The target was the carrier domain-containing protein from Lachnospiraceae bacterium.

Target sequence: MRERIENILLDVRADIDFNEEKYLVSDGIFESIDIITLITELEDEFEVSIGTELIVADNFDSIDAIVELIEKLQTV

Starting minibinder sequence: NNLSLSELEEIEEKIAYYQEKFRHVFRMQVKKKEAEAGVEMEEEEVEKLEEEALEELEKRLRRRLERRVRRRKRRRRRQ

Predicted complex (target, then binder):
């Protein structure tokens, strides 16, 4: 699962080292268009629904946070 | 390579769906920047930036969604 998410992230922004960055949203590295583009790909790939209330920095600041969010959505 | 009417309708629905999420995220990001800078942006300026970004988002989403649908159709034909 992590590898699939990393591939999606690189497709959205190829210039970022997602294994090192921990504040993608908090530090403004991801713009609003990057966040929504990412969500489009995640919802389609993993067949989950990411409600607008879940679109917060704590869920999207790092690849580890994104993996945890997707895993949570798939188990419920 | 041509998309069916139902496939085109699905793409338009998804674009609208993600544009609504974008409006929410965009406004949250503006409020965050205003708090960090200690100044408020004019509402007309925010609306202009939002509409420009929504047009760019639509173009990016349309290309990605159409490409994905076409890729799935090609894989089915080969099996």
């Amino acid at each position: 699962m992590r590898e699939r998410i990393e591939n999606i992230l690189l497709d959205v922004r190829a210039d970022i080292d997602f294994n090192e960055e921990k504040y993608l949203v908090s530090d403004g590295i991801f713009e609003s268009i990057d966040i929504i583009t990412l969500i489009t790909e995640l919802e389609d790939e993993f067949e989950v629904s990411i409600g607008t209330e879940l679109i917060v920095a704590d869920n999207f600041d790092s690849i580890d946070a994104i993996v945890e969010l997707i895993e949570k959505l798939q188990t419920v | 390579n041509n998309l069916s009417l139902s496939e085109l309708e699905e793409i338009e629905e998804k674009i609208a769906y993600y544009q609504e999420k974008f409006r929410h995220v965009f406004r949250m990001q503006v409020k965050k920047k205003e708090a960090e800078a200690g100044v408020e942006m004019e509402e007309e300026e925010v609306e202009k930036l939002e509409e420009e970004a929504l047009e760019e988002l639509e173009k990016r989403l349309r290309r990605r969604l159409e490409r994905r649908v076409r890729r799935r159709k090609r894989r089915r034909r080969r099996q």

All structures and changes in binding were predicted by a computational model, not measured.

The first mutant changed the binder from H to Y at position 24, in helix 1, and A to W at position 53, in helix 2. Its predicted engagement of the target intensified. Y24 lay against target T52 as the histidine had, while W53 rested on target I33, which alanine had hardly reached. Fuller cover of that hydrophobic side chain may have helped, although neither mutation was tested alone. Both were carried forward.

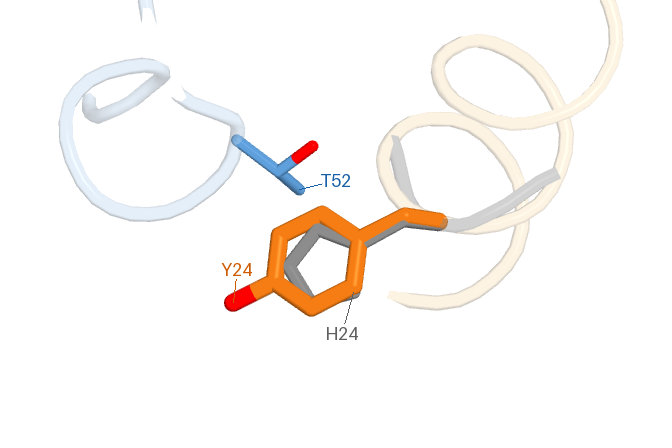
H to Y at position 24 beside target T52, with the old side chain gray, the new one orange and target residues blue. These views use one predicted model apiece and draw its polar contacts as dashes; the text follows the consensus of the predictions, so the two can differ.

The second mutant combined L to H at position 57 with R to F at position 72, both in helix 2. It was flagged for a possible large loss of predicted affinity. H57 still met target I33 and I36, but placed a polar ring on a hydrophobic surface. F72 gave up the salt bridge to target D44, and binder R60 lost its bridge to target D34. Either mutation could have been costly, and neither was kept.

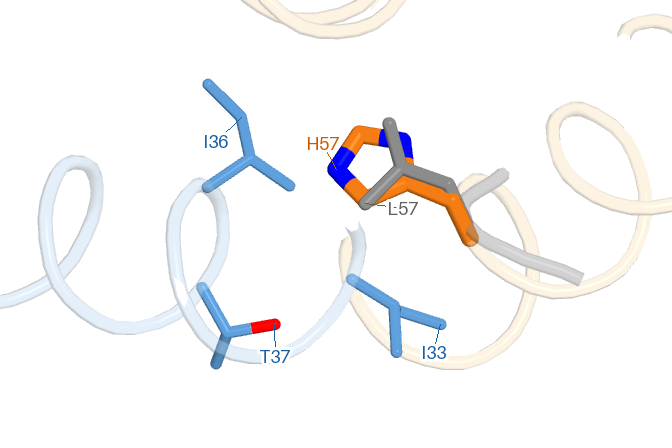
L to H at position 57, with target I33, I36 and T37.

Next came R to E at position 60 and L to A at position 61, in helix 2. The predicted effect on binding was a probable impairment. R60 had touched target I33, paired with D34 and hydrogen-bonded to T37, whereas glutamate only grazed T37 and brought negative charge toward an acidic surface. A61 seemed too short to replace the leucine against target T40. The pair was discarded.

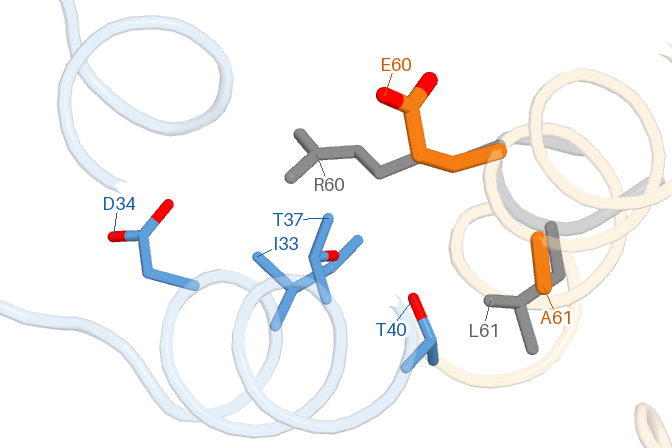
R to E at position 60 and L to A at position 61, with target I33, D34, T37 and T40.

A mutant with E to D at position 56 and L to Q at position 61 was predicted to reduce affinity compared with the best design so far. The shorter D56 no longer reached target I33, and Q61 replaced nonpolar contact with target T40 by a hydrogen bond. Binder R60 also lost its polar links to target D34 and T37. The new bond apparently did not compensate, and the mutant was dropped.

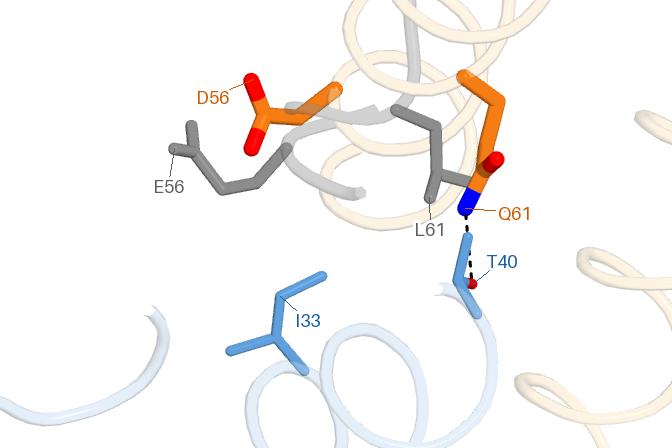
L to Q at position 61 and E to D at position 56, with target I33 and T40.

The fifth mutant carried Y to S at position 18, L to M at position 57 and R to L at position 72. Its modelled engagement of the target waned sharply. From helix 1, Y18 had spanned target I36, T40 and E43 and hydrogen-bonded to E43; serine offered only a hydrogen bond to T40. M57 preserved the leucine's contacts, but L72 lost the salt bridge to target D44. Removing the broad aromatic ring plausibly contributed, and none of the mutations was retained.

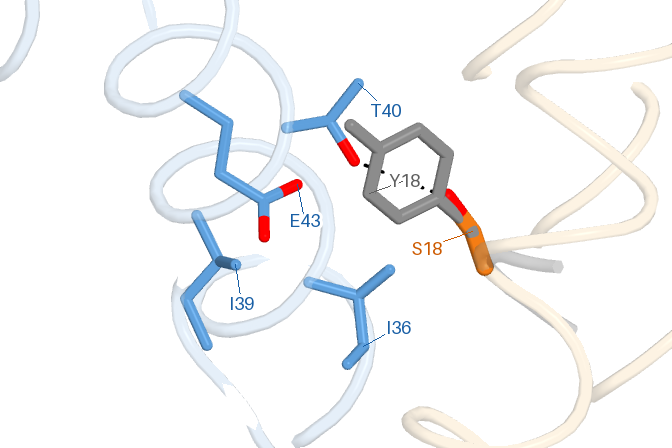
Y to S at position 18, with target I36, I39, T40 and E43.

Y to F at position 17, R to M at position 60 and L to V at position 61 were together flagged for a possible steep fall in computed affinity. Lacking a hydroxyl, F17 lost the hydrogen bond to target E43. M60 still touched target T37 but could not pair with D34, and V61 scarcely reached target T40. Each mutation removed an interaction, so the cost could not be assigned to one. The set was rejected.

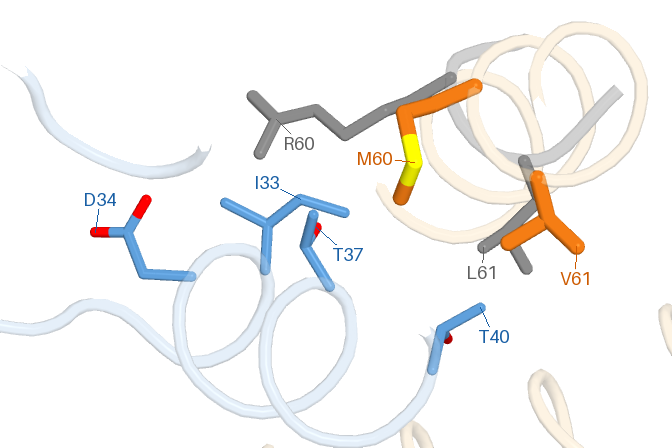
R to M at position 60 and L to V at position 61, with target I33, D34, T37 and T40.

For K to P at position 21 with L to I at position 61, the prediction was a probable severe impairment of binding. K21 had hydrogen-bonded to the backbone of target I50, whereas proline only brushed target I36 and T52. Proline also lacks the backbone NH that a helix relies on, so it may have strained helix 1. I61 stayed against target T40. Neither mutation was adopted.

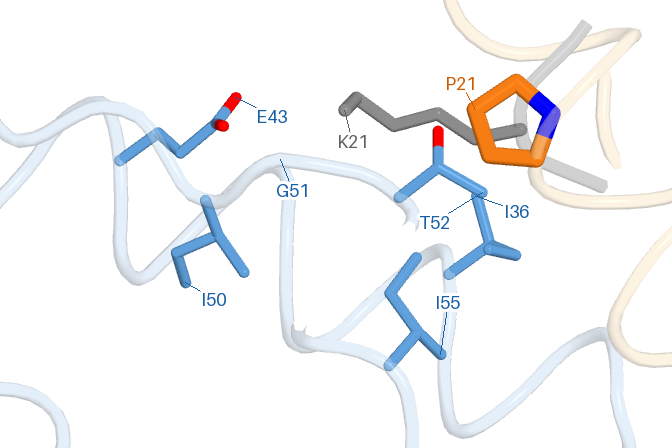
K to P at position 21, with target I36, E43, I50, G51, T52 and I55.

K to M at position 21 and F to I at position 22, both in helix 1, were predicted to reduce affinity greatly relative to the best design so far. M21 exchanged the hydrogen bond to the target I50 backbone for contact with target I39, T52 and I55. I22 met target S32, I33 and I36, as phenylalanine had. The added nonpolar contact apparently could not make up for the missing amine, the missing ring or both, and the pair was set aside.

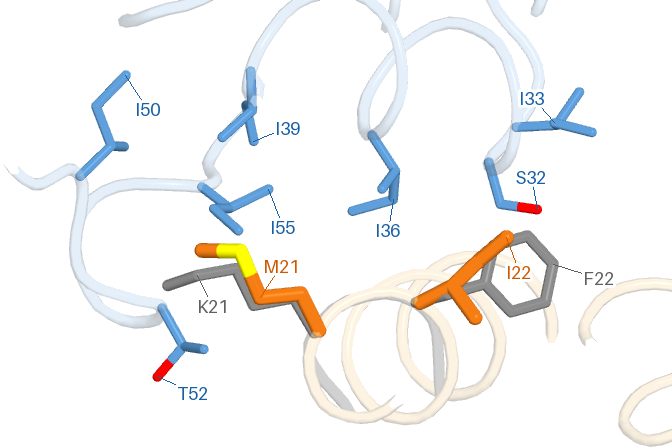
K to M at position 21 and F to I at position 22, with target S32, I33, I36, I39, I50, T52 and I55.

The ninth mutant introduced V to F at position 25 and R to H at position 64. Predicted engagement of the target fell steeply. Binder F25 reached target V25 and I35 but left I36, and binder K32 lost its hydrogen bonds to the backbone of target V25 and S26, perhaps displaced by the added bulk. In helix 2, H64 hydrogen-bonded to target D44 in place of salt bridges to D11 and E41. Both mutations were abandoned.

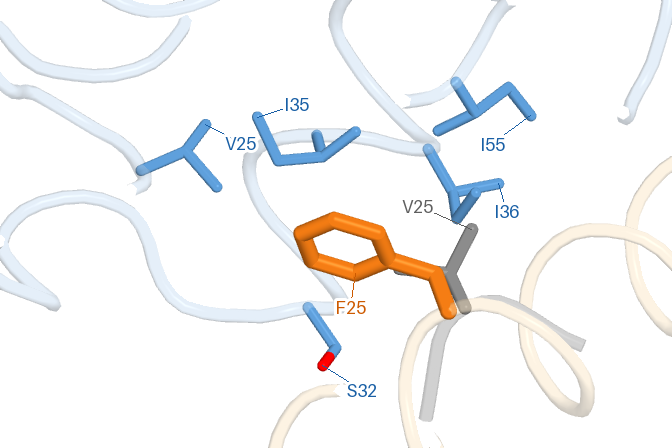
V to F at binder position 25, with target V25, S32, I35, I36 and I55.

Q to L at position 29, L to F at position 57 and L to Q at position 61 drew a flag for a possible major loss of modelled affinity. L29, in helix 1, sat more closely against the target than glutamine had, meeting its E31, S32 and I35. F57 remained on target I33 and I36, but binder F22 and Y18, respectively, lost contact with those residues, which suggested crowding. Q61 only skimmed target T37 and T40. The mutant was not kept.

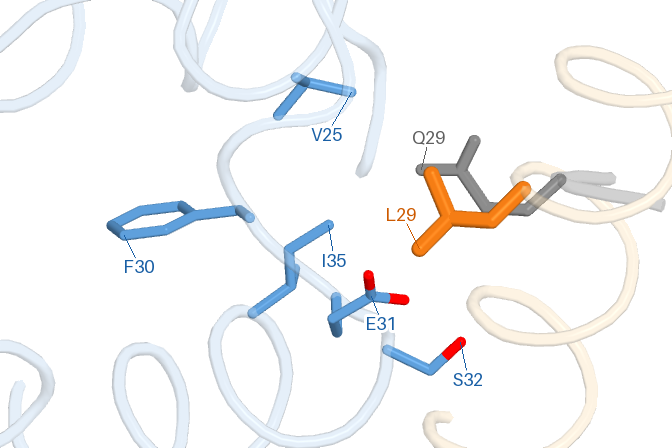
Q to L at position 29, with target V25, F30, E31, S32 and I35.

L to F at position 57 was then paired with R to A at position 68. The computed effect on binding was a probable large impairment. A68 lost the arginine's salt bridges to target E41 and D44 and its hydrogen bond to the T40 backbone. With F57 present, binder Y18 again parted from target I36, consistent with a ring too bulky for that site, though the two effects were not separated. Neither mutation went forward.

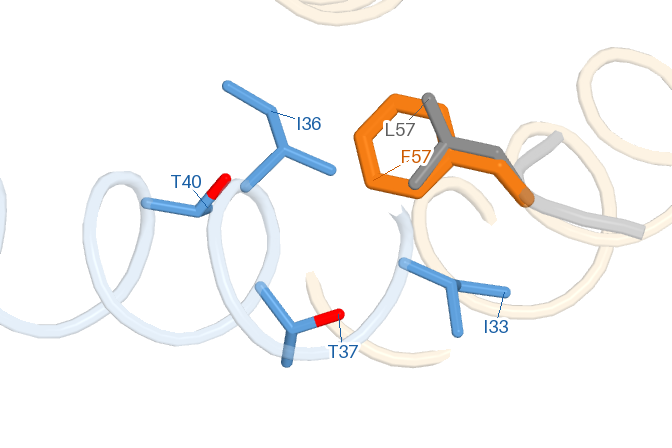
L to F at position 57, with target I33, I36, T37 and T40.

E to R at position 56 and E to R at position 58, in helix 2, were predicted to enhance affinity over the best design so far. Their own contacts did not explain this: R56 had less contact with target I33 than the glutamate, and position 58 made no stable contact before or after. Replacing acids with bases may have suited the negatively charged target, and elsewhere binder K33 gained a salt bridge to target E31. Both mutations were carried forward.

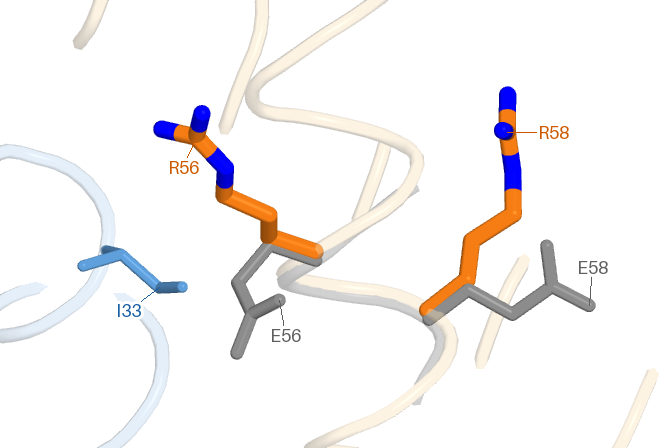
E to R at positions 56 and 58, with target I33.

The thirteenth mutant had N to I at position 2, Q to E at position 19 and R to L at position 64. Its predicted engagement of the target waned. Positions 2, in the N-terminal loop, and 19, in helix 1, stayed clear of the target. L64 leaned on target E41 but gave up the salt bridges to D11 and E41, and binder R60 lost its bridge to target D34. Lost charge pairing and the added acid may both have mattered. The set was discarded.

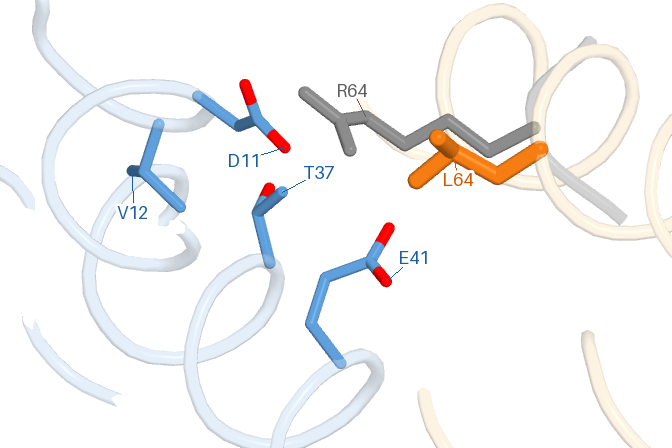
R to L at position 64, with target D11, V12, T37 and E41.

Y to D at position 17, K to E at position 33 and L to E at position 57 were flagged for a possible large drop in predicted affinity. The binder could not be placed reliably on the target, so its new contacts were unknown. The old residues had met target E43, E31 and the I33 and I36 patch, respectively. Acids there would be expected to face like charges or a hydrophobic surface. None was retained.

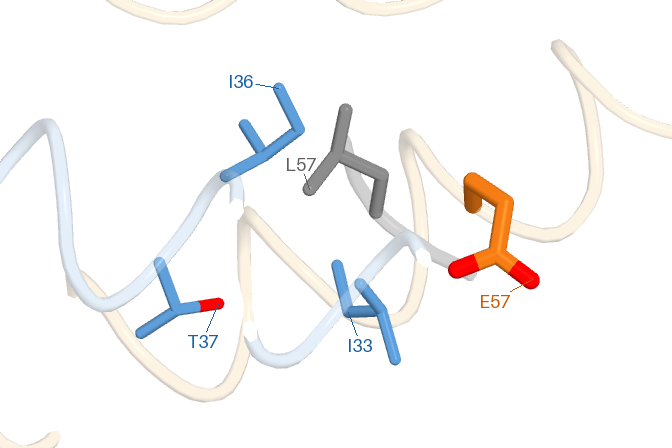
L to E at position 57, with target I33, I36 and T37.

For V to T at position 25, K to N at position 33 and R to Y at position 60, the model indicated a probable severe impairment of binding. It found no trustworthy arrangement of the complex. Binder V25 had lain against target S32 and I55, while binder K33 and R60 had paired with target E31 and D34. Removing those positive charges was a plausible but unconfirmed cause, and the mutant was dropped.

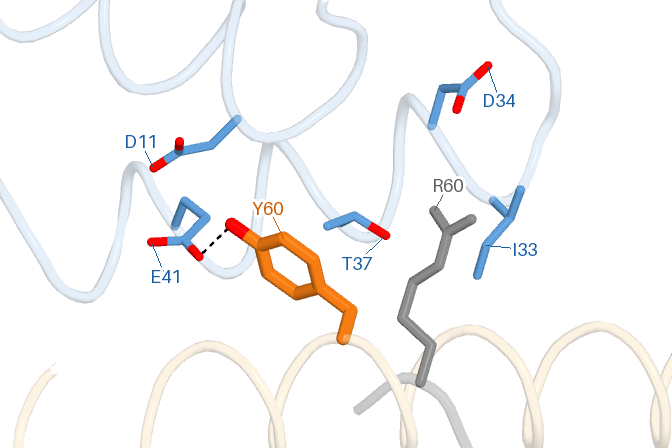
R to Y at position 60, with target D11, I33, D34, T37 and E41.

W to A at position 53 with R to I at position 68 was predicted to reduce affinity compared with the best design so far. Returning to alanine removed that position's contact with target I33, in keeping with a useful role for the tryptophan. I68 still touched target D44, without the salt bridges to E41 and D44. The share due to each mutation was unresolved, and the pair was rejected.

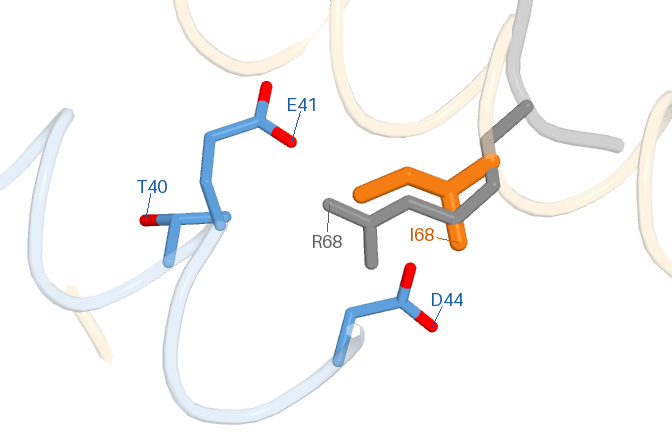
R to I at position 68, with target T40, E41 and D44.

The seventeenth mutant combined N to S at position 1, R to L at position 64 and R to I at position 68. Its modelled engagement of the target intensified. S1 made no lasting contact. In place of the arginines' salt bridges, L64 settled against target T40 and E41, and I68 against target D44. Binder Y18 regained target I36, and binder Q29 formed hydrogen bonds to target S32.

L64 and I68 had each appeared in a poorer mutant, but with different companions. One helical turn apart, they may have worked together as a nonpolar surface, while binder R67 paired with target D11 and E41, and binder R71 and R72 with target D44. All three mutations were carried forward.

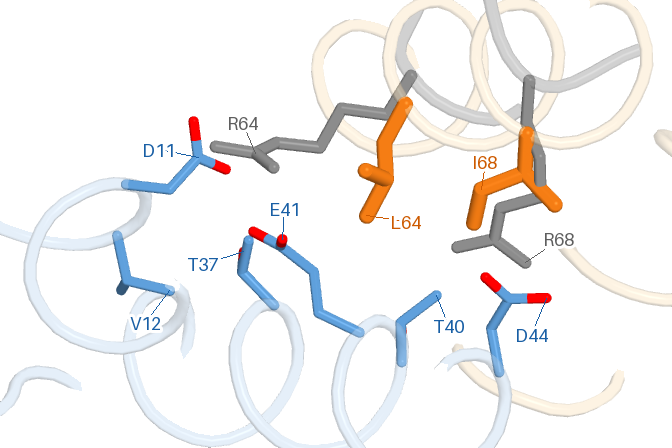
R to L at position 64 and R to I at position 68, with target D11, V12, T37, T40, E41 and D44.

Y to N at position 17, Y to L at position 24 and F to Y at position 26, all in helix 1, were flagged for a possible loss of computed affinity. The shorter N17 lost the hydrogen bond to target E43, which instead paired with binder K21. L24 stayed on target T52, and Y26 drew closer to target S32. The loss of either original tyrosine may have outweighed those additions. The mutant was not adopted.

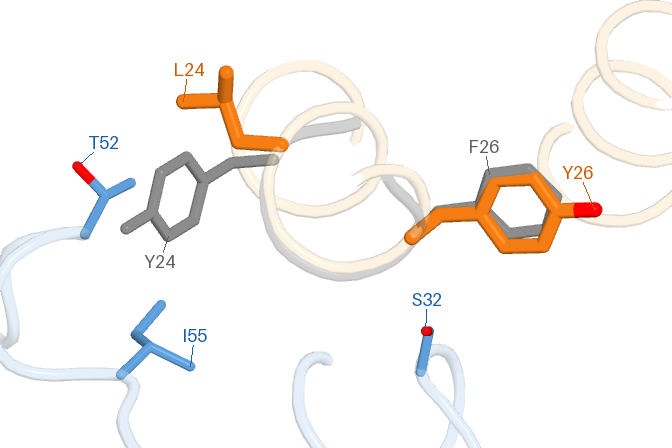
Y to L at position 24 and F to Y at position 26, with target S32, T52 and I55.

For Y to R at position 17 with Y to W at position 18, the predicted effect on binding was a probable large impairment. No dependable model of the complex emerged. Both tyrosines had hydrogen-bonded to target E43, and the larger tryptophan may not have fitted where Y18 lay across target I36, T40 and E43. Neither mutation was kept.

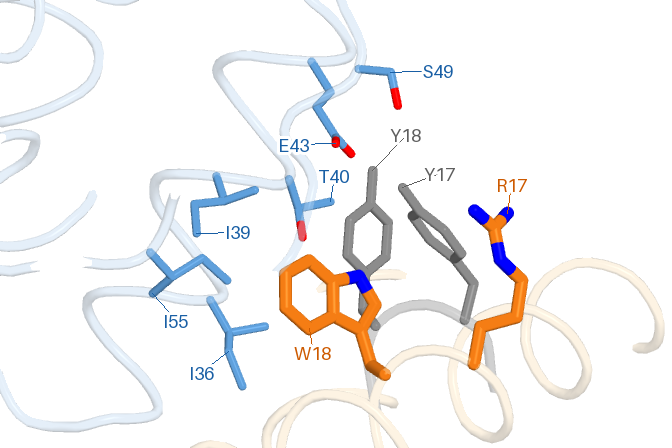
Y to W at position 18 and Y to R at position 17, with target I36, I39, T40, E43, S49 and I55.

The best design overall was the seventeenth mutant, which differed from the start by S1, Y24, W53, R56, R58, L64 and I68. It was predicted to bind far better than the starting design, and its interface was modelled with confidence.

Final sequence: SNLSLSELEEIEEKIAYYQEKFRYVFRMQVKKKEAEAGVEMEEEEVEKLEEEWLERLRKRLRRLLERIVRRRKRRRRRQ

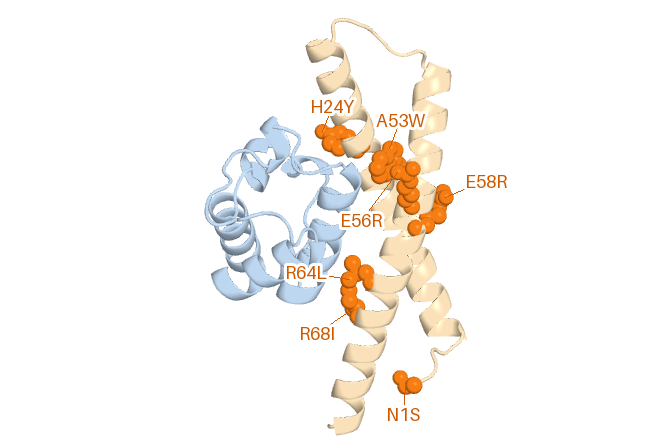
The final complex, with the target pale blue, the binder pale orange and side chains that differ from the start as orange spheres.

The predictions favored a binder that covered target I33, I36 and T40 with nonpolar side chains and met the surrounding acids with basic ones, although mutations always came in groups and individual roles were inferred. In binder helix 1, they favored tyrosines at 17 and 18 for target E43, lysine at 21 for the target I50 backbone, phenylalanine at 22 on the hydrophobic patch, tyrosine at 24 on target T52, a compact valine at 25 and a hydrogen-bonding glutamine at 29 for target S32. In helix 2, they favored tryptophan at 53, leucines at 57 and 61, and aliphatic residues at 64 and 68 together. Arginines at 60, 67, 71 and 72 paired with the target's acids, and those at 56 and 58 added positive charge.

The predictions disfavored mutants that added acids, put proline in helix 1, replaced the tyrosines at 17 or 18, enlarged the residues at 25 or 57, made 57 or 61 polar, shortened 61, or removed the arginine at 60 or 72.